# Fitting a nanobody to a Rap1a domain protein

A lone phenylalanine, set on a helix near two histidines, distinguished this site on a Rap1a immunity protein domain-containing protein from Pseudooceanicola. Nothing here was measured: all structures and outcomes were predicted.

Target sequence: MCLRYGICGALLTAALALPASAGSRVYAGDEAAALRCAAEFSYSAHVLSRQGLMSDHHRQVATKTTYYLLEHHVSGSFEDKLGAYEGVLAGMPLDDPDRVRASVLRMAECEKRFLQQRP

Starting nanobody: QVQLQESGGGLVQAGGSLRLSCAASGSIPSDGITGWYRQAPGKQRELLASIASGGGTLYADSVKDRFTISRDNAKNTVYLQINSLKPEDTAVYYCNSLVRGRGFSVDEYWGQGTQVTVSS

Here is the predicted structure of the unmutated complex.
């Protein structure tokens, strides 16, 4: 059901209310930004598609974009990346209607920063 | 350049209805999300409803029983039907369009607003 890096709130434990990077790697700079963007694409795919505000095509591309960012813009072990990513994702509200415009705008900023011109 | 123009506001008695229009000039917004917002004096602008180009909609809980968003692609226009109006619905109503470009890029447009005044 859950993608390796996708939104999976049901599998997040109460321990993920704490910083996911506790006792492991803390990311900064461009890598921290890539982690936030990976979480944003996963979050946006869930929230917007549930509301019918994102096509299935865009949902699939957003999910692949999460994988791309974690693979190519975040260093470290799978466990380090997953822990940091899940920590960022856990802080995102799922039912905030004001998040729709914010999510669209943040995906656009992430596109500009990391994804460059794509055909 | 896209420009958005709201119309259809005015003075209406409580319990009445209005249909607000958000007309886009220039290119047709074929891919994106259009939303209606309102702002009363001294309050933050709040989202009321959104409609995606594919037809999906979202409503704020406060208005979902009374407001309906729809679109007419031939007229390049998004509508907000506002029913059972109450004095607390008095505000300037704005439309917002988020027009998708390549990938996830987007351009954002706001209209100038249309006043809705609901008398008791």
């Amino acid at each position: 059901m859950c993608l390796r890096y996708g939104i999976c709130g049901a599998l997040l434990t109460a321990a993920l209310a704490l910083p996911a990077s506790a006792g492991s790697r803390v990311y900064a700079g461009d890598e921290a930004a890539a982690l936030r963007c990976a979480a944003e694409f996963s979050y946006s795919a869930h929230v917007l598609s549930r509301q019918g505000l994102m096509s299935d095509h865009h949902r699939q591309v957003a999910t692949k974009t999460t994988y791309y960012l974690l693979e190519h813009h975040v260093s470290g072990s799978f466990e380090d990346k997953l822990g940091a990513y899940e920590g960022v994702l856990a802080g995102m509200p799922l039912d905030d209607p004001d998040r729709v415009r914010a999510s669209v705008l943040r995906m656009a900023e992430c596109e500009k920063r990391f994804l460059q011109q794509r055909p | 350049q896209v420009q958005l123009q709201e119309s259809g506001g005015g003075l209406v008695q409580a319990g009445g209805s209005l249909r607000l229009s958000c007309a886009a000039s220039g290119s047709i917004p074929s891919d994106g999300i259009t939303g209606w917002y309102r702002q009363a004096p001294g309050k933050q602008r709040e989202l009321l409803a959104s409609i995606a180009s594919g037809g999906g909609t979202l409503y704020a809980d406060s208005v979902k029983d009374r407001f309906t968003i729809s679109r007419d692609n031939a007229k390049n226009t998004v509508y907000l039907q506002i029913n059972s109006l109450k004095p607390e619905d008095t505000a300037v109503y704005y439309c917002n369009s988020l027009v998708r470009g390549r990938g996830f890029s987007v351009d954002e447009y706001w209209g100038q607003g249309t006043q809705v005044t609901v008398s008791s």

Numbering runs sequentially along each chain, without an antibody scheme. Every mutation was made in the binder, on the best design so far, called the incumbent.

## Round 1

When introduced together, Arg100 to Gln and Glu108 to Tyr greatly impaired predicted binding. In CDR3, Arg100 had hydrogen-bonded to target His58, and Glu108 had formed a salt bridge with target Arg101. The variant could not be placed reliably, and either mutation might have been responsible.

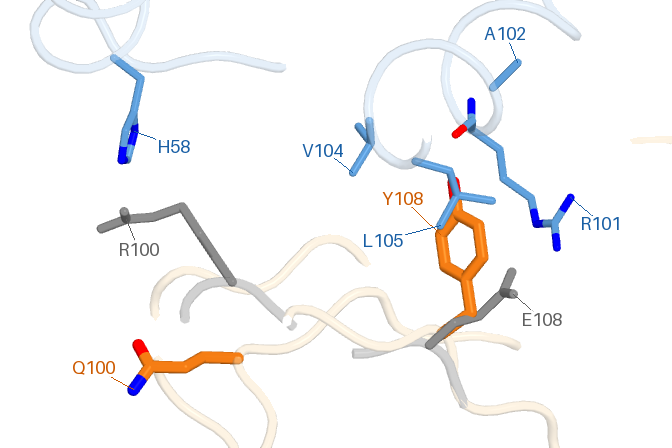
Arg100 to Gln and Glu108 to Tyr, overlaid on the earlier pose near target His58 and Arg101, with old side chains gray, new ones orange and target residues blue. Here and below, any dashes link polar atoms that lie close in one sampled model; some don't hold up in repeat predictions, and the text doesn't count them.

## Round 2

Arg102 to Asn with Gly103 to Ser raised predicted affinity, giving a new incumbent. Both CDR3 positions had only brushed the target. Asn102 remained peripheral, but Ser103 hydrogen-bonded to target Glu111 and, through its backbone, to target His58. These bonds plausibly helped, although neither mutation was tested alone.

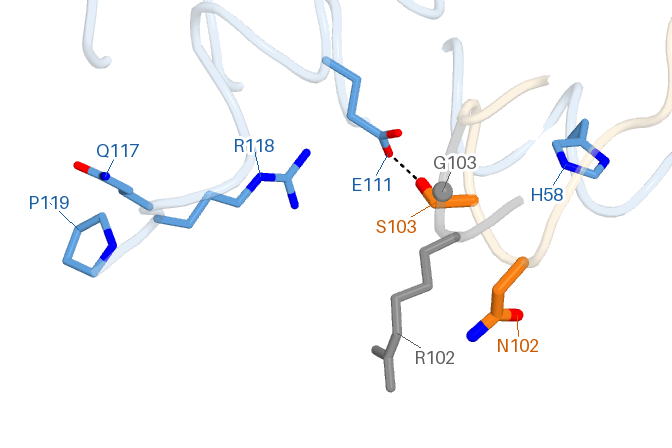
Arg102 to Asn and Gly103 to Ser near target His58, Glu111 and Arg118.

## Round 3

Asp31 to Ser with Glu108 to Tyr was strongly affinity-reducing in the model, leaving no dependable pose. Asp31, in CDR1, had hydrogen-bonded to target His58. As in round 1, tyrosine removed the negative charge facing target Arg101, suggesting, without proving, that the salt bridge mattered.

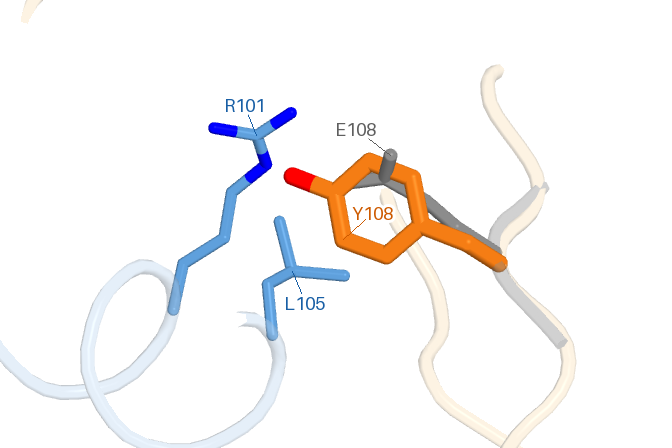
Glu108 to Tyr, overlaid on the earlier pose near target Arg101 and Leu105.

## Round 4

In this model, Ile33 to Val with Leu58 to Gln left the binder much worse at binding, with its position uncertain. Ile33 (CDR1) had lain against target Leu53 and Val100, and Leu58 (CDR2) against target Leu53 and Pro97. Shortening one and making the other polar may have undermined this hydrophobic cluster.

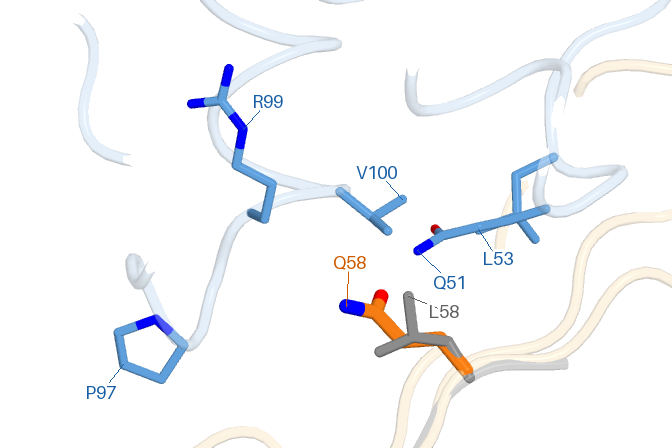
Leu58 to Gln near target Gln51, Leu53 and Pro97.

## Round 5

With Ala52 to His and Arg100 to Phe, predicted binding improved, and both were carried forward. In CDR2, Ala52 had reached only target Leu53, whereas histidine also covered Met54 and Ser55. Phe100 rested on target His58 and Val104, which arginine had by then merely grazed. Either ring might have helped by burying more surface.

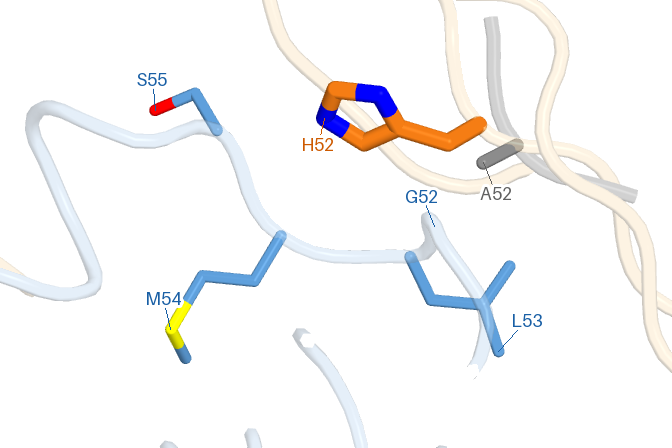
Ala52 to His beside target Leu53, Met54 and Ser55.

## Round 6

After Phe100 to Val and Ser105 to Pro, the binder was predicted to hold on far more loosely. Valine kept target His58 but lost target Val104. Ser105 had made a backbone hydrogen bond to target Glu111; proline, which has no amide hydrogen, lost it and may also have distorted CDR3.

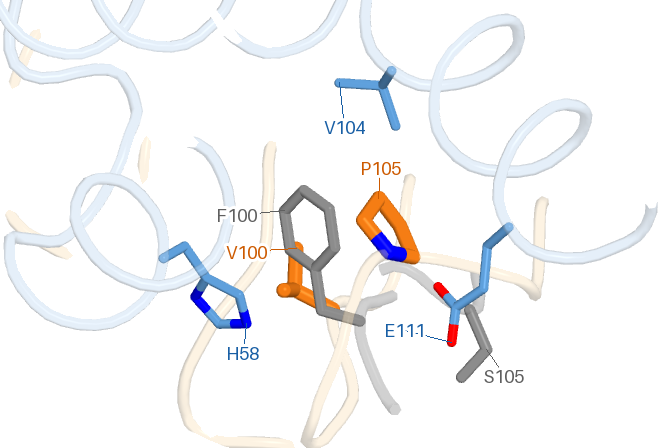
Phe100 to Val and Ser105 to Pro near target His58, Val104 and Glu111.

## Round 7

Asp31 to Tyr with His52 to Ala severely impaired predicted binding. Tyrosine traded the hydrogen bond to target His58 for bonds to the backbone of target Leu53 and Ser55, plus new packing. Alanine gave up target Met54 and Ser55. The extra tyrosine contacts were thus no guarantee of a better design.

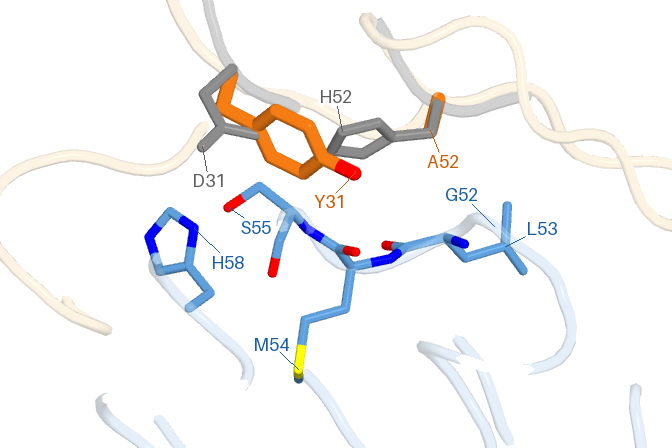
Asp31 to Tyr and His52 to Ala near target Leu53, Met54, Ser55 and His58.

## Round 8

Phe104 to Asp lowered predicted affinity. This CDR3 ring had nestled among target Phe41, His58, Val61, Ala62 and Met107. Aspartate touched only target Glu111, a like charge, and the backbone hydrogen bonds of binder Ser103 and Ser105 disappeared. A largely hydrophobic pocket had apparently been vacated.

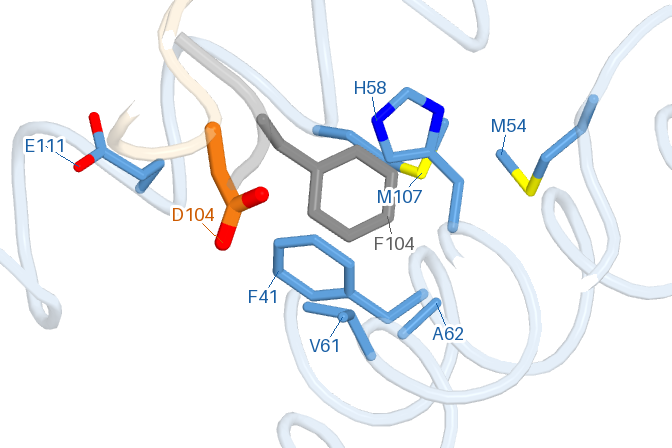
Phe104 to Asp near target Phe41, Val61, Met107 and Glu111.

## Round 9

Leu58 to Met was affinity-neutral in the model, and leucine stayed. Methionine kept the contact with target Gln51 but lost target Leu53, suggesting some latitude for another hydrophobic side chain here.

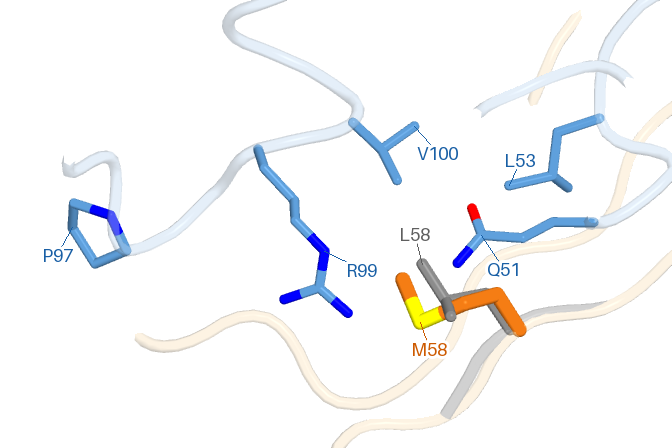
Leu58 to Met near target Gln51 and Leu53.

## Round 10

Gly56 to Asn with Leu58 to Gln appeared to leave the modelled binder worse at binding. In CDR2, asparagine added a hydrogen bond to the backbone of target Gly52, while glutamine still met target Gln51 and Leu53. These contacts did not explain the decline.

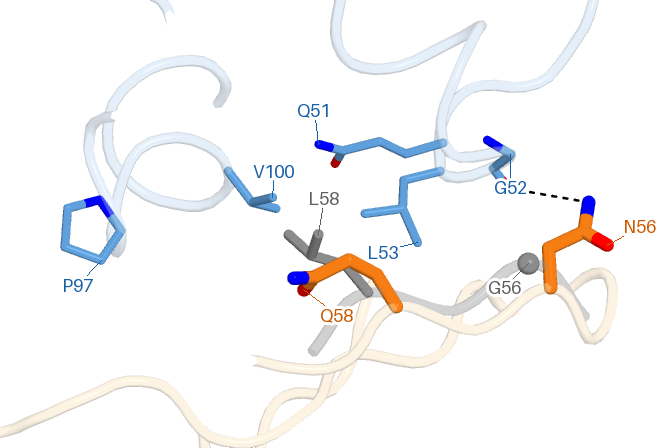
Gly56 to Asn and Leu58 to Gln near target Gln51, Gly52 and Leu53.

## Round 11

With Phe100 to Arg and Gly101 to Arg, predicted binding persisted essentially unchanged, and the incumbent stood. Arg100 retained target His58 but not target Val104, while position 101 made no lasting contact before or after. A ring at position 100 therefore seemed dispensable, at least in this pairing.

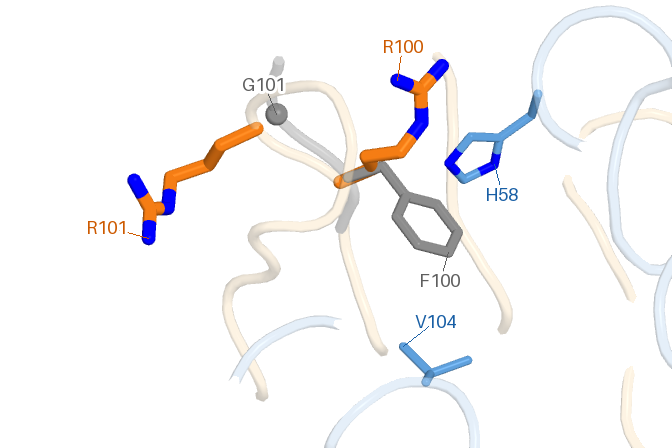
Phe100 to Arg and Gly101 to Arg near target His58 and Val104.

## Round 12

After Phe104 to Ser, the binder was expected to grip more loosely. Serine touched target Phe41 and Glu111 but lost His58, Val61, Ala62 and Met107. Since serine is uncharged, lost packing offered an explanation covering both this result and round 8.

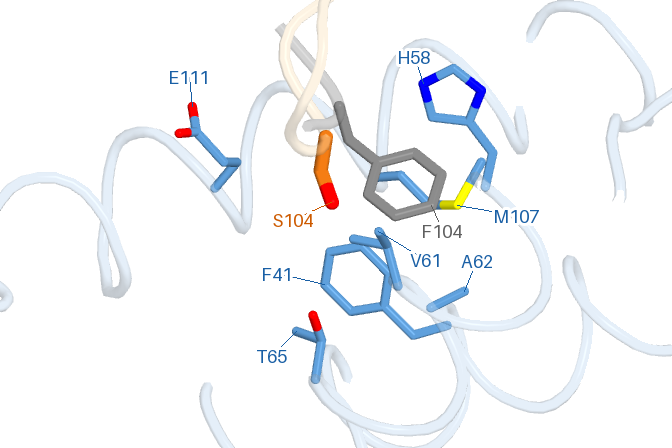
Phe104 to Ser near target Phe41, Val61, Met107 and Glu111.

## Round 13

Introduced alone, Val106 to Ile improved predicted binding and joined the incumbent. Both CDR3 side chains lay against target Val104 and Ala108, so the extra carbon perhaps fitted more snugly. Elsewhere, binder Asp31 gained a hydrogen bond to target Ser55 and framework Tyr37 one to target Asp98, while Ser105 lost its backbone bond to target Glu111.

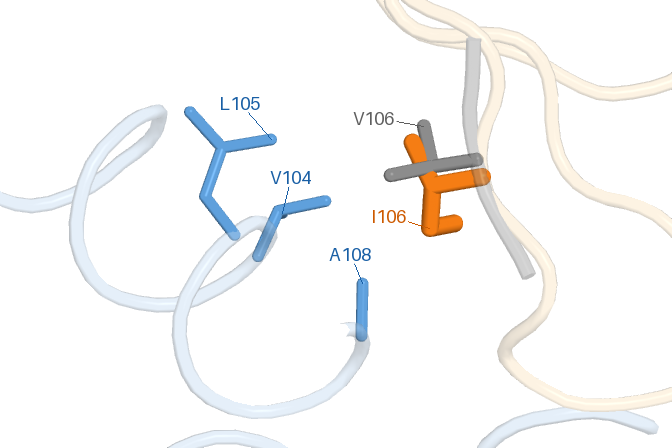
Val106 to Ile beside target Val104, Leu105 and Ala108.

## Round 14

Gly56 to Thr with Phe104 to Arg sharply lowered predicted affinity. Threonine hydrogen-bonded to the backbone of target Gly52, but arginine abandoned the pocket and only skimmed target Glu111. Binder Ile33 also lost its packing. The empty pocket probably contributed, though threonine may have shared the cost.

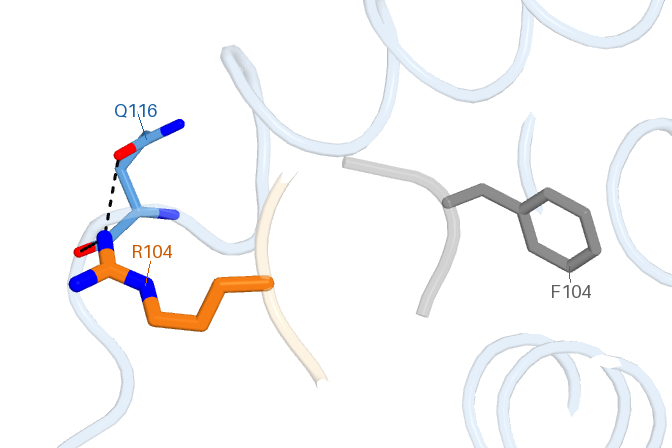
Phe104 to Arg near target Gln116, with the old binder overlaid on the new pose.

## Round 15

Gly56 to Arg was affinity-reducing in the model. Arginine leaned on target Gly52, where glycine had made only glancing contact, and binder Tyr37 lost its packing against target Asp98. Glycine's small size or backbone freedom may have suited this loop, consistent with rounds 10 and 14.

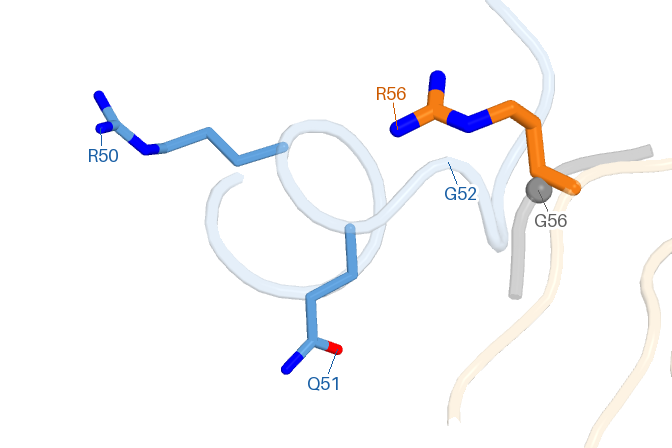
Gly56 to Arg near target Arg50, Gln51 and Gly52.

## Round 16

In this model, Phe100 to Met with Ser105 to His left the binder worse at binding. Methionine preserved contact with target His58 and Val104, and histidine, like serine, hardly reached target Glu111. Binder Tyr37 let go of target Asp98, but the local contacts offered no clear cause.

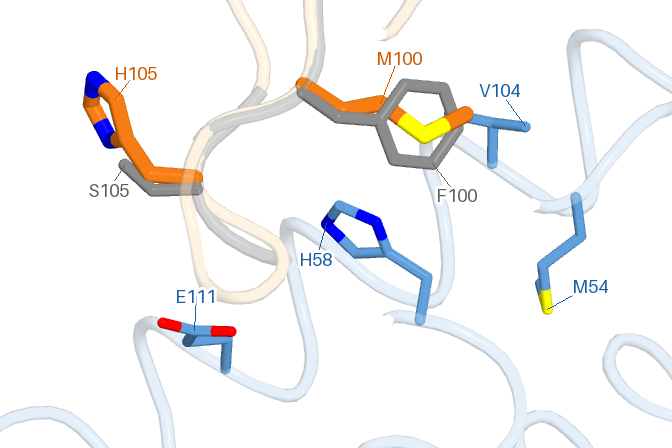
Phe100 to Met and Ser105 to His near target His58, Val104 and Glu111.

## Round 17

With Leu58 to Thr and Phe104 to Ile, predicted binding deteriorated greatly. Threonine kept leucine's partners. Isoleucine still reached target Phe41, His58, Val61 and Met107, but lost Met54, Ala62 and Glu111. A branched chain may have filled the pocket less well than a flat ring, although threonine's share was unknown.

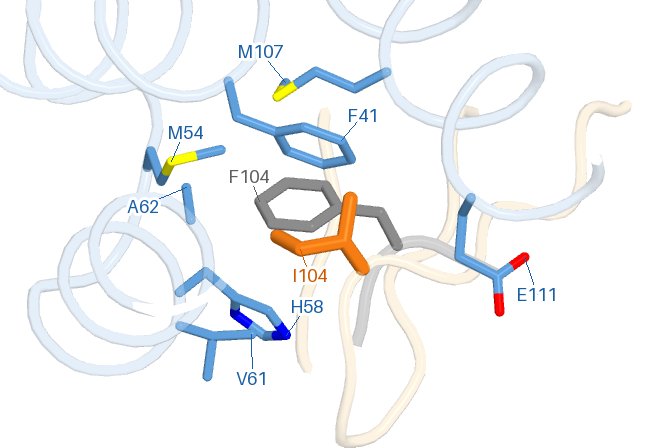
Phe104 to Ile near target Phe41, Met54, Val61, Ala62 and Met107.

## Round 18

After Asn102 to Asp, the binder was predicted to hold about as tightly as the incumbent, which was retained. Both residues hydrogen-bonded to target His57 through their backbone, which probably explained why the added charge mattered little.

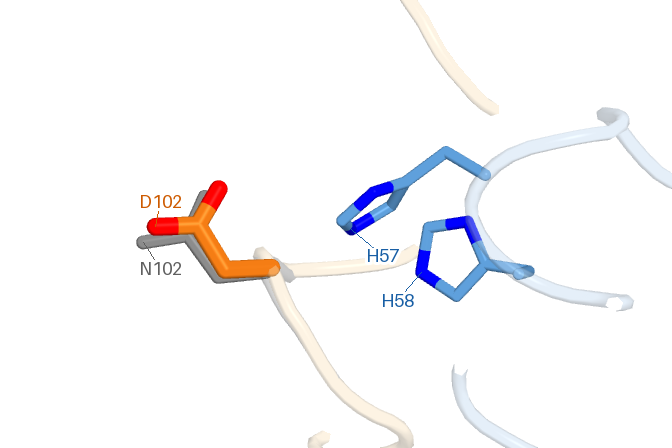
Asn102 to Asp near target His57 and His58.

## Round 19

When introduced into this binder, Phe104 to Gly impaired predicted binding. Glycine only brushed target His58, Val61 and Glu111, and the backbone hydrogen bond to Glu111 vanished. With no side chain added, the result pointed to the value of the ring itself.

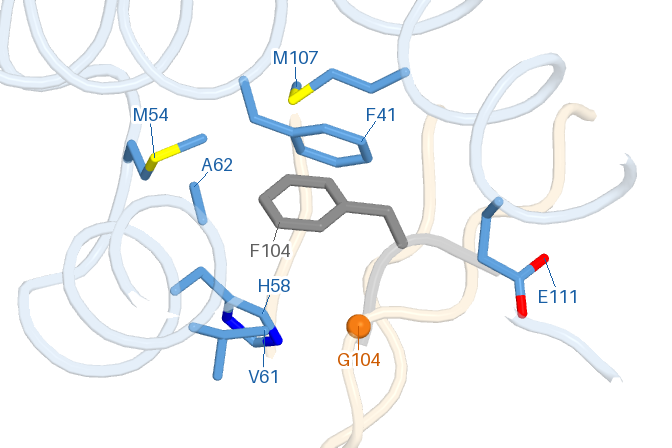
Phe104 to Gly near target Phe41, His58, Val61 and Glu111.

## What the target wants from a binder

The best design emerged in round 13 and was predicted to bind far better than the start, with a confidently modelled interface. It carried Ala52 to His, Arg100 to Phe, Arg102 to Asn, Gly103 to Ser and Val106 to Ile.

Final nanobody: QVQLQESGGGLVQAGGSLRLSCAASGSIPSDGITGWYRQAPGKQRELLASIHSGGGTLYADSVKDRFTISRDNAKNTVYLQINSLKPEDTAVYYCNSLVFGNSFSIDEYWGQGTQVTVSS

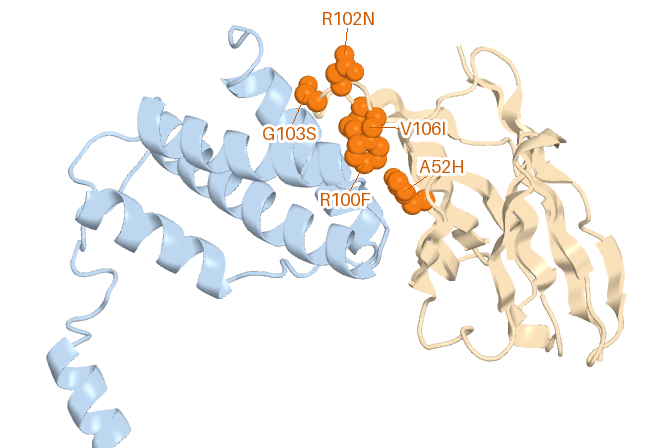
The final complex, with the target pale blue, the binder pale orange and side chains that differ from the start as orange spheres.

The predictions favored phenylalanine at binder position 104, filling the pocket around target Phe41, Val61, Ala62 and Met107, and isoleucine over valine at 106, against target Val104 and Ala108. Both preferences rested on single mutations.

Paired mutations gave less certain support to small polar Ser103 beside target Glu111, acidic Glu108 facing target Arg101, and Asp31 near target His58. Around target Leu53, they favored His52 and hydrophobic residues at binder positions 33 and 58. Some latitude remained: the binder tolerated Met58, Asp102, and Arg100 alongside Arg101.

The predictions argued against small or charged replacements for Phe104 and against giving Gly56 a side chain. More tentatively, they disfavored Pro105, Tyr108 and polar residues at binder position 58. Added hydrogen bonds alone did not ensure better predicted binding.